# Fitting a nanobody to a dinitrogenase cofactor biosynthesis protein

The surface this nanobody covers is made mostly of loops, where hydrophobic side chains and exposed backbone lie among a few charged residues. It belongs to a dinitrogenase iron-molybdenum cofactor biosynthesis domain-containing protein from unclassified Desulfobacterales.

Target sequence: MKVAIPAWAGLVSTVFDFAHFLVLVELDSGEEVSRSEFPLDENPSVLRAGILSRHGVDVLICGAISRPLATAVAGYGIEIISFVSGIVDEVLDAYLTGQLAEARFLLPGGPASGGRLWKAANLSEMPRRQIRGT

Starting nanobody: QVQLVESGGGLVQAGGSLRLSCAASGFTLSNYLAWWYRQAPGKEREWVAAIFPNDSDTWYADSVKGRFTISRDNAKNTVYLQMNSLKPEDTAVYYCNVIPADGGRRGGEYWGQGTQVTVSA

Predicted starting complex, target first:
């Protein structure tokens, strides 16, 4: 089974449509067998569903995803687990142990996020900062 | 100086409308995922609406679908929240938050200071 995770600097990318890299993880019997990265910068969002299909991806675990791209990915029979946030390795472990529904992995705006008031409180703990990299 | 500033809050009767603005200075919003959040007295902060970079897609909390509209104007470097059919339960401080769309979500993004919306019965 192959899992794809759009990522940057070890973190799940906020929006798949704008991601720079795709982490491809081969799983066998619930264990990671291999991992590779595929650069996305030369591939506009309209091509990304085809890229997943050509790499034999079974499951996409991502952050936000536009509706047209999600429709295209699902059209290839790829399962989508969207509006996920966190460290790639922690997200992958949570997927393998059935813990991805926990609030620490939830990016607001997804189908599962409505009505989760305590998630909003966790966001209130974020520090104020200047924009990094400017 | 880098800033993110909300405006447009105020007192309005139930059924009324308000338009909130979130203006960025010192950086460009076009590559940012933007959210509106709100926090009512004694409640946890909750997300309200989100907008993808370049108006490519939008998302809404169930409690505001059909009543609120998020939009952006990249020429004015501003995100908007049009709030219609306001109810007393919409009373809250409204915040905007922006995060780079291409990166990971971890700490340190920009938040505004908030703008008060009060909806009277």
């Amino acid at each position: 089974m192959k899992v794809a995770i759009p990522a940057w600097a070890g973190l799940v990318s906020t929006v798949f449509d704008f991601a720079h890299f795709l982490v491809l993880v081969e799983l066998d019997s619930g264990e990671e067998v291999s991992r590779s990265e595929f650069p996305l910068d030369e591939n506009p969002s309209v091509l990304r569903a085809g890229i997943l299909s050509r790499h034999g991806v079974d499951v996409l675990i991502c952050g936000a995803i536009s509706r047209p791209l999600a429709t295209a990915v699902a059209g290839y029979g790829i399962e989508i687990i969207s509006f996920v946030s966190g460290i790639v390795d922690e997200v992958l472990d949570a997927y393998l142990t059935g813990q991805l529904a926990e609030a620490r992995f939830l990016l607001p705006g997804g189908p599962a996020s409505g009505g989760r008031l305590w998630k909003a409180a966790n966001l209130s703990e974020m520090p104020r900062r200047q924009i990094r990299g400017t | 100086q880098v800033q993110l500033v909300e405006s447009g809050g105020g007192l309005v009767q139930a059924g009324g409308s308000l338009r909130l603005s979130c203006a960025a200075s010192g950086f460009t919003l076009s590559n940012y995922l933007a959210w509106w959040y709100r926090q009512a007295p004694g409640k946890e902060r909750e997300w309200v609406a989100a907008i993808f970079p370049n108006d490519s897609d939008t998302w809404y909390a169930d409690s505001v679908k059909g009543r609120f509209t998020i939009s952006r104007d990249n020429a004015k470097n501003t995100v908007y929240l049009q709030m219609n059919s306001l109810k007393p339960e919409d009373t809250a401080v409204y915040y905007c938050n922006v995060i780079p769309a291409d990166g990971g979500r971890r700490g340190g993004e920009y938040w505004g200071q908030g703008t008060q919306v009060t909806v009277s019965a």

All structures and binding outcomes here come from a prediction model, not from measurement. Numbering is sequential along each chain rather than by an antibody scheme. Each candidate is made from, and compared with, the best design so far, called the template.

## D102T

Replacing CDR3's Asp102 with threonine gives a candidate that scores below the template. The aspartate rests against target Phe18 and His20 and hydrogen-bonds to the histidine. Threonine may be a poor substitute for that carboxylate, but its complex is too uncertain to inspect.

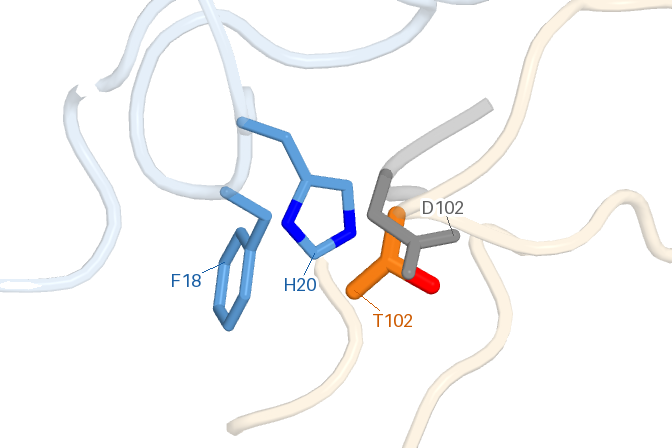
D102T overlaid on the template's pose, with the old side chain gray, the new one orange, and target Phe18 and His20 blue. The close-ups each come from a single predicted structure, whose polar contacts are dashed; the text counts only contacts that most of the models share.

## D57S

D57S, in CDR2, is predicted to destabilize the complex. Binder Asp57 touches target Ser66 and holds Arg67 through a salt bridge and a hydrogen bond to its backbone. The short, neutral serine keeps no lasting contact and the pose shifts, suggesting that the charge pair helps anchor this loop.

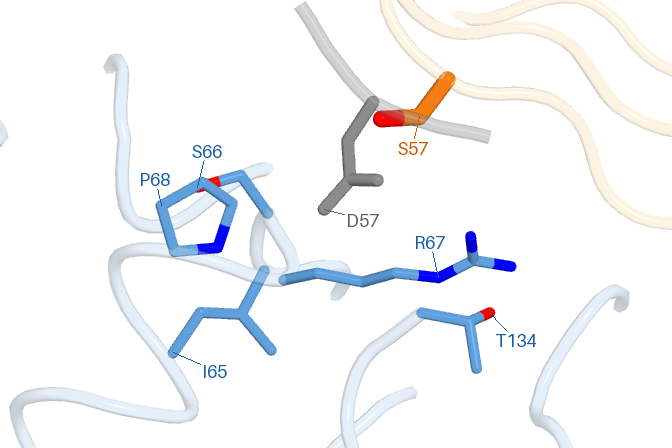
D57S beside target Ile65, Ser66, Arg67 and Pro68.

## G108L

With G108L in CDR3, the candidate scores about level with the template, which is kept. Neither residue consistently reaches the target. The binder shifts, its Tyr37 meeting target Pro108 while its Asp57 leaves target Ser66, possibly an even trade.

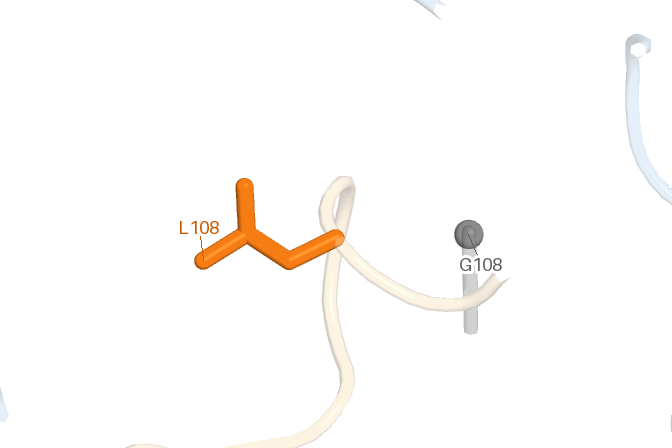
G108L with the old binder overlaid on the new pose and no target residue close enough to draw.

## I99M

The CDR3 replacement I99M comes out ahead in the prediction and joins the template. Isoleucine touches only target Thr14, whereas methionine also reaches Leu107 and Pro108. The binder's Tyr37 meets that proline too. A longer, flexible side chain seems to suit this hydrophobic patch.

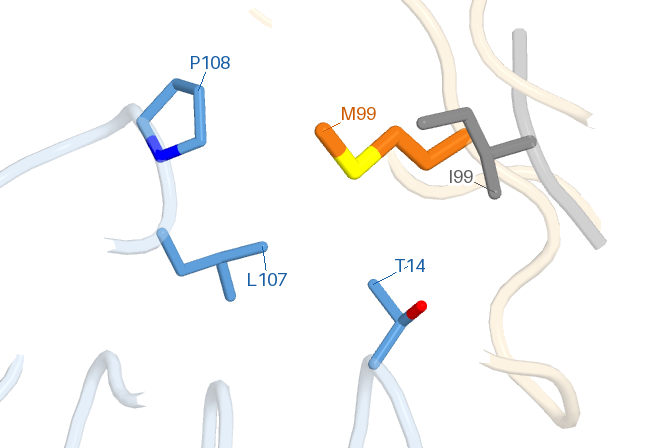
I99M among target Thr14, Leu107 and Pro108.

## G104Y and R105K

Together, G104Y and R105K in CDR3 are inferior by the score. Tyrosine lies against target Trp8, Ala9 and Leu11, where glycine hardly engaged the surface. Lysine, however, gives up arginine's packing against target Ser85 and Pro108 and its hydrogen bond to the Leu106 backbone. The pose shifts, and either replacement could be responsible.

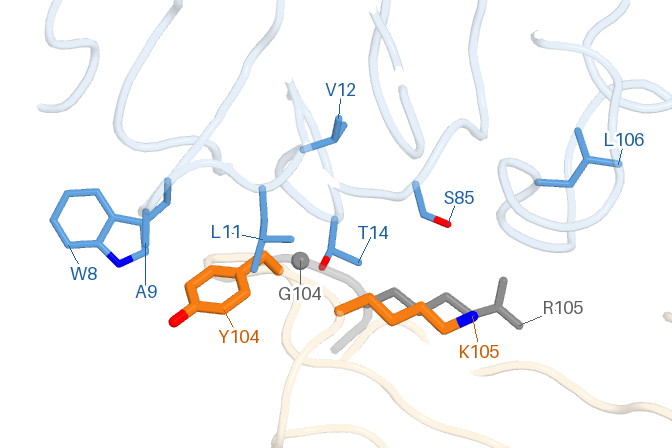
G104Y and R105K with target Trp8, Ala9, Leu11, Ser85 and Leu106.

## W35Y

W35Y, in CDR1, is predicted to stabilize the complex and is carried forward. Like tryptophan, tyrosine sits against target Pro108 and hydrogen-bonds to its backbone. It gives up target Leu107, which binder Arg105 picks up as the pose shifts. The smaller ring may let its neighbors settle more comfortably.

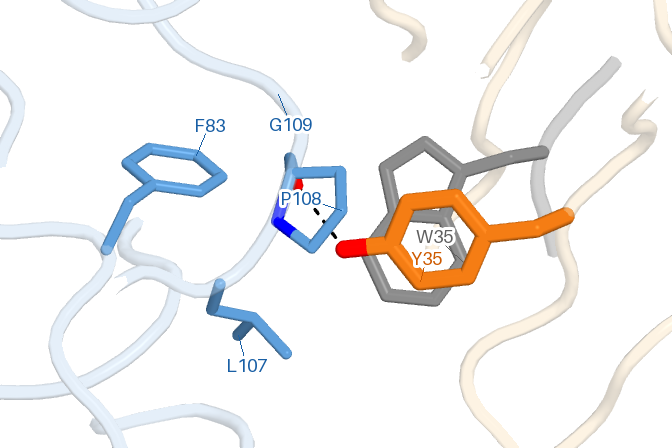
W35Y near target Phe83, Leu107, Pro108 and Gly109.

## S56D

The candidate carrying S56D in CDR2 comes out behind in the prediction. Neither serine nor aspartate holds a target contact, so there is no local explanation. Farther away, binder Arg105 loses touch with target Leu107.

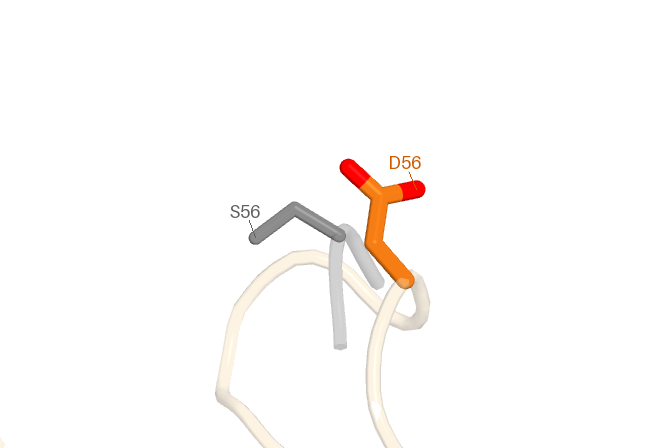
S56D, with no target residue near enough to show.

## Y35R and T58Q

Pairing Y35R in CDR1 with T58Q in CDR2 scores far below the template. Both positions keep their hydrogen bonds, to target Pro108 and Arg67 respectively, but arginine lacks tyrosine's packing against the proline. Binder Trp47 also leaves that proline, and binder Arg105 loses target Leu106 and Leu107. A charge may sit badly beside this hydrophobic loop, though T58Q could contribute.

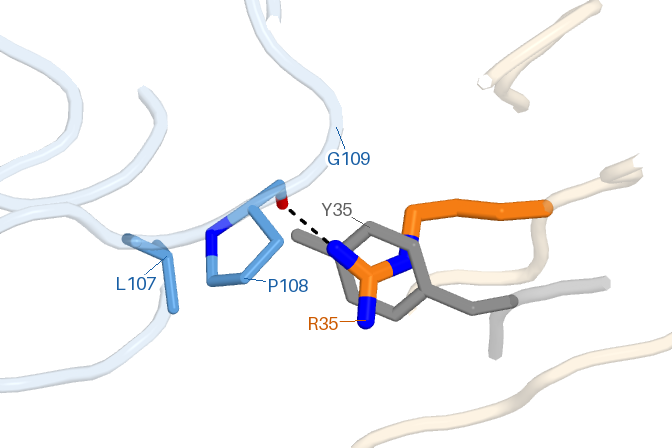
Y35R facing target Leu107, Pro108 and Gly109.

## A101T and G103A

With A101T and G103A in CDR3, the nanobody is expected to be a weaker binder. Threonine preserves alanine's contacts with target Val15 and Phe18 and adds a backbone hydrogen bond to Thr14. Binder Ala103, however, loses glycine's hydrogen bonds to that threonine, while binder Asp102 and Arg105 release target Phe18 and Leu107, respectively. The added bulk may disturb the loop's fit.

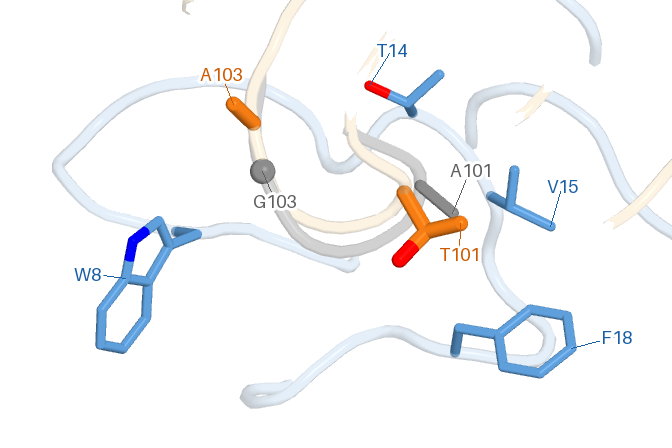
A101T and G103A alongside target Trp8, Thr14, Val15 and Phe18.

## Y35I and W59L

Y35I in CDR1 plus W59L in CDR2 proves inferior by the score. Isoleucine loses both the hydrogen bond and the packing at target Pro108, although binder Tyr37 reaches it in the shifted pose. Leucine keeps tryptophan's contacts with target Arg67 and Phe83 but misses Gly110 and Pro111. Either loss of reach could matter.

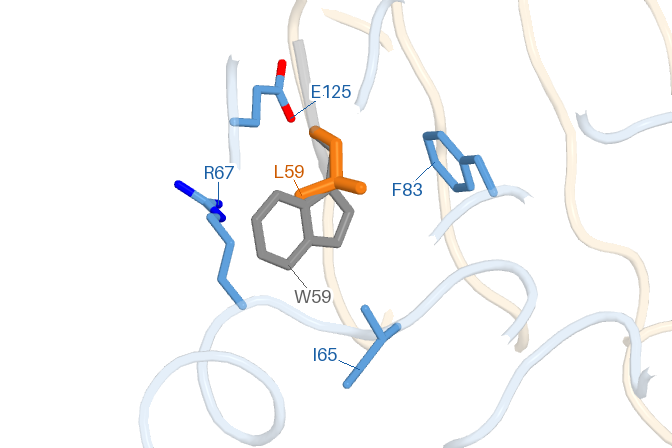
W59L near target Ile65, Arg67, Phe83 and Glu125, with the old binder overlaid on the new pose.

## F52D

In CDR2, F52D is predicted to destabilize the complex severely. Binder Phe52 covers target Val15, Ala64, Ile65 and Ser66, a largely nonpolar patch where burying a carboxylate is probably costly. The candidate cannot be placed reliably on the target.

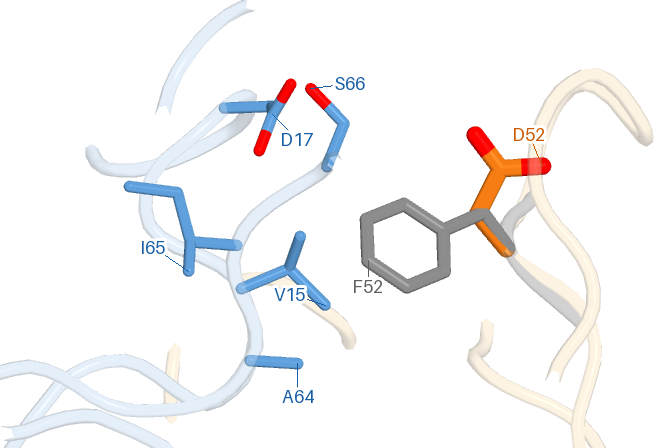
F52D overlaid on the template's pose, with target Val15, Asp17, Ala64, Ile65 and Ser66.

## L33I

L33I, in CDR1, comes out far behind in the prediction. Leucine nestles against target Thr14 and Val15, while isoleucine yields no trustworthy binding arrangement. The two have the same size and similar hydrophobicity, so branching nearer the backbone may be what spoils the fit.

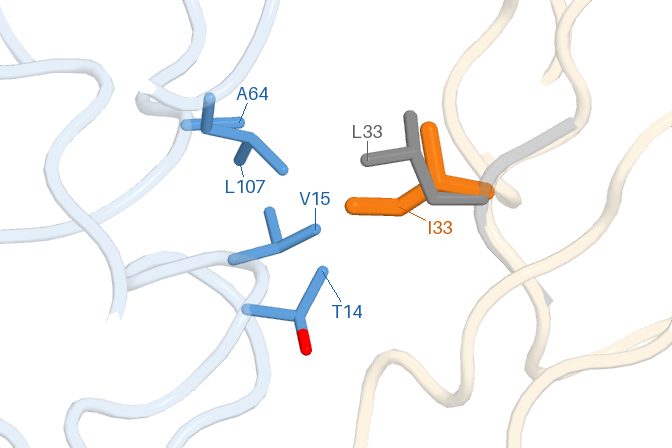
L33I overlaid on the template's pose, with target Thr14, Val15, Ala64 and Leu107.

## Y35L and W59T

Combining Y35L and W59T gives what is expected to be a much weaker binder. Leucine still touches target Pro108, as binder Tyr37 now does, but cannot supply tyrosine's hydrogen bond. Threonine only grazes target Arg67, abandoning tryptophan's broad footprint. Binder Trp47 and Arg105 also lose contacts, so the damage appears spread out.

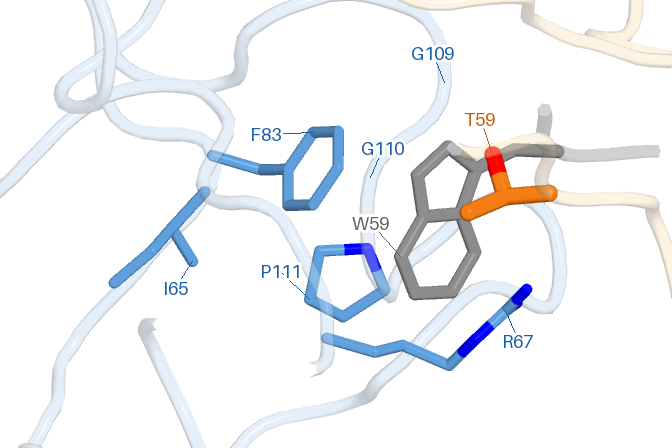
W59T with target Arg67, Phe83, Gly110 and Pro111.

## Y35A

On its own, Y35A scores far below the template. Alanine has neither the ring that meets target Pro108 nor the hydroxyl that bonds to its backbone, and the binder's placement becomes uncertain. This single replacement points to CDR1's Tyr35 as an anchor.

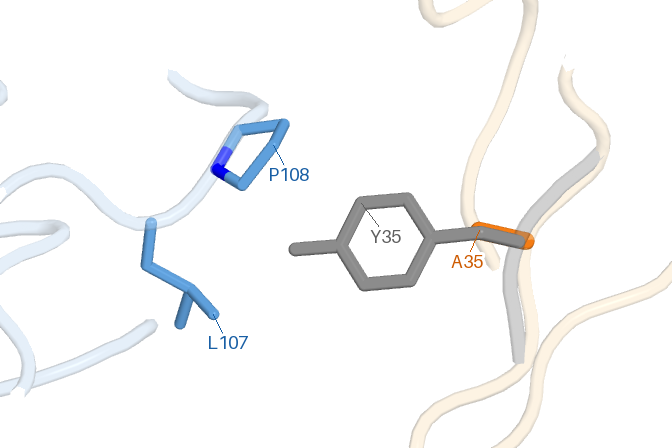
Y35A overlaid on the template's pose, beside target Leu107 and Pro108.

## P100H and D102E

The prediction puts the CDR3 pair P100H and D102E behind the template. Histidine retains proline's backbone hydrogen bond to target Thr14. Glutamate still engages target His20 but loses Phe18, and binder Arg105 leaves target Leu107. The longer acid, or the loss of proline's rigidity, may loosen the fit.

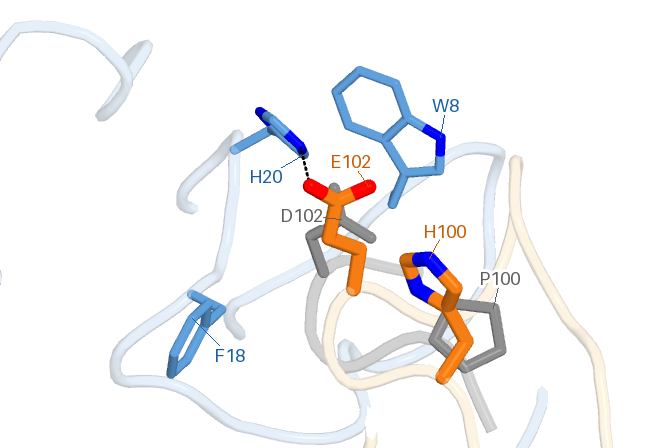
P100H and D102E near target Trp8, Phe18 and His20.

## F52H and N54Y

A candidate with F52H and N54Y in CDR2 is far inferior by the score. In the template, binder Phe52 covers the patch around target Val15, while binder Asn54 merely brushes target Phe18. No dependable pose emerges for the pair. Histidine's polarity may be unwelcome, echoing F52D, but the bulky tyrosine could also interfere.

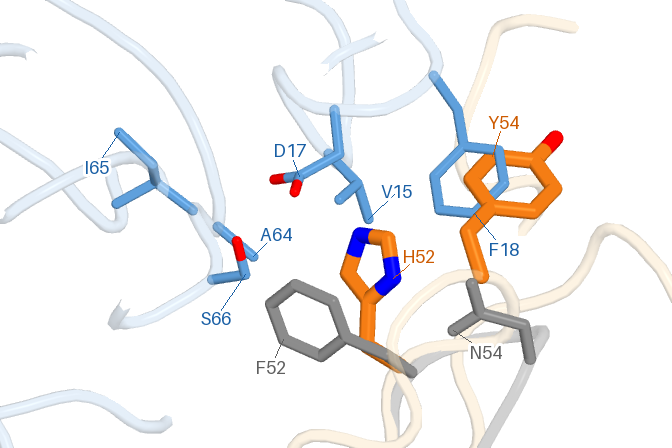
F52H and N54Y overlaid on the template's pose, with target Val15, Asp17, Phe18, Ala64, Ile65 and Ser66.

## G103R and G108L

Together, G103R and G108L in CDR3 are superior by the score, and both enter the template. Arginine keeps glycine's backbone hydrogen bonds to target Thr14 and adds packing against Trp8, which the leucine lightly touches. Binder Arg106 also gains a salt bridge to target Glu90. Arginine's long side chain plausibly suits the tryptophan ring, but G108L was neutral only on an earlier template, so the credit stays with the pair.

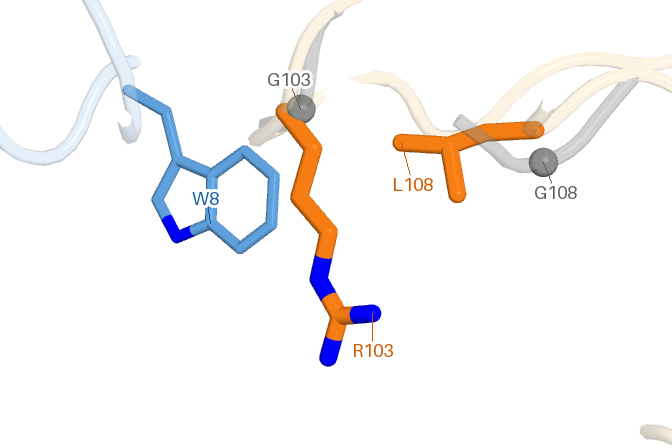
G103R and G108L beside target Trp8.

## What this target wants

The best design carries W35Y, I99M, G103R and G108L. It scores far above the starting nanobody, and its interface is confidently predicted.

Final sequence: QVQLVESGGGLVQAGGSLRLSCAASGFTLSNYLAYWYRQAPGKEREWVAAIFPNDSDTWYADSVKGRFTISRDNAKNTVYLQMNSLKPEDTAVYYCNVMPADRGRRGLEYWGQGTQVTVSA

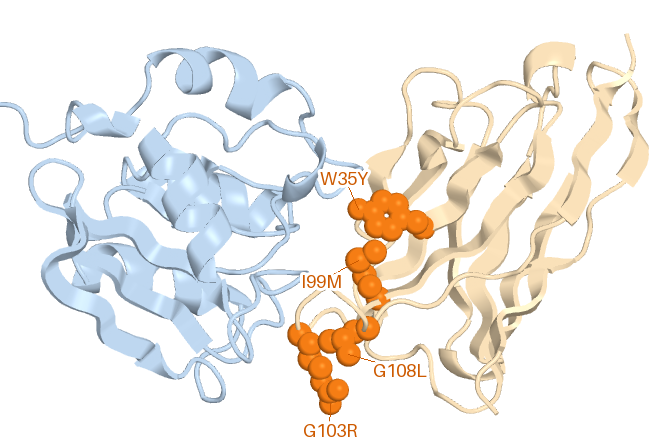
The final complex, with the target pale blue, the binder pale orange and the side chains that differ from the start as orange spheres.

The predictions favor closely fitted nonpolar side chains at the center: binder Leu33 and Phe52 over target Val15, and a flexible Met99 reaching target Leu107. Binder position 35 does best as tyrosine, an aromatic hydrogen-bond donor facing target Pro108. Binder Trp59 spans target Arg67 and Phe83, though the evidence for keeping it comes only from paired replacements.

Around that center, they favor binder aspartates at 57 and 102, facing target Arg67 and His20. The preferred CDR3 keeps its backbone hydrogen bonds to target Thr14 and Val15, while its arginines at 103, 105 and 106 reach target Trp8, Leu107 and Glu90, respectively.

The predictions discourage a charge at binder position 52, branching near the backbone at 33, stripping the ring from 35, and removing either acid. Added contact appears most useful when the existing hydrogen bonds survive.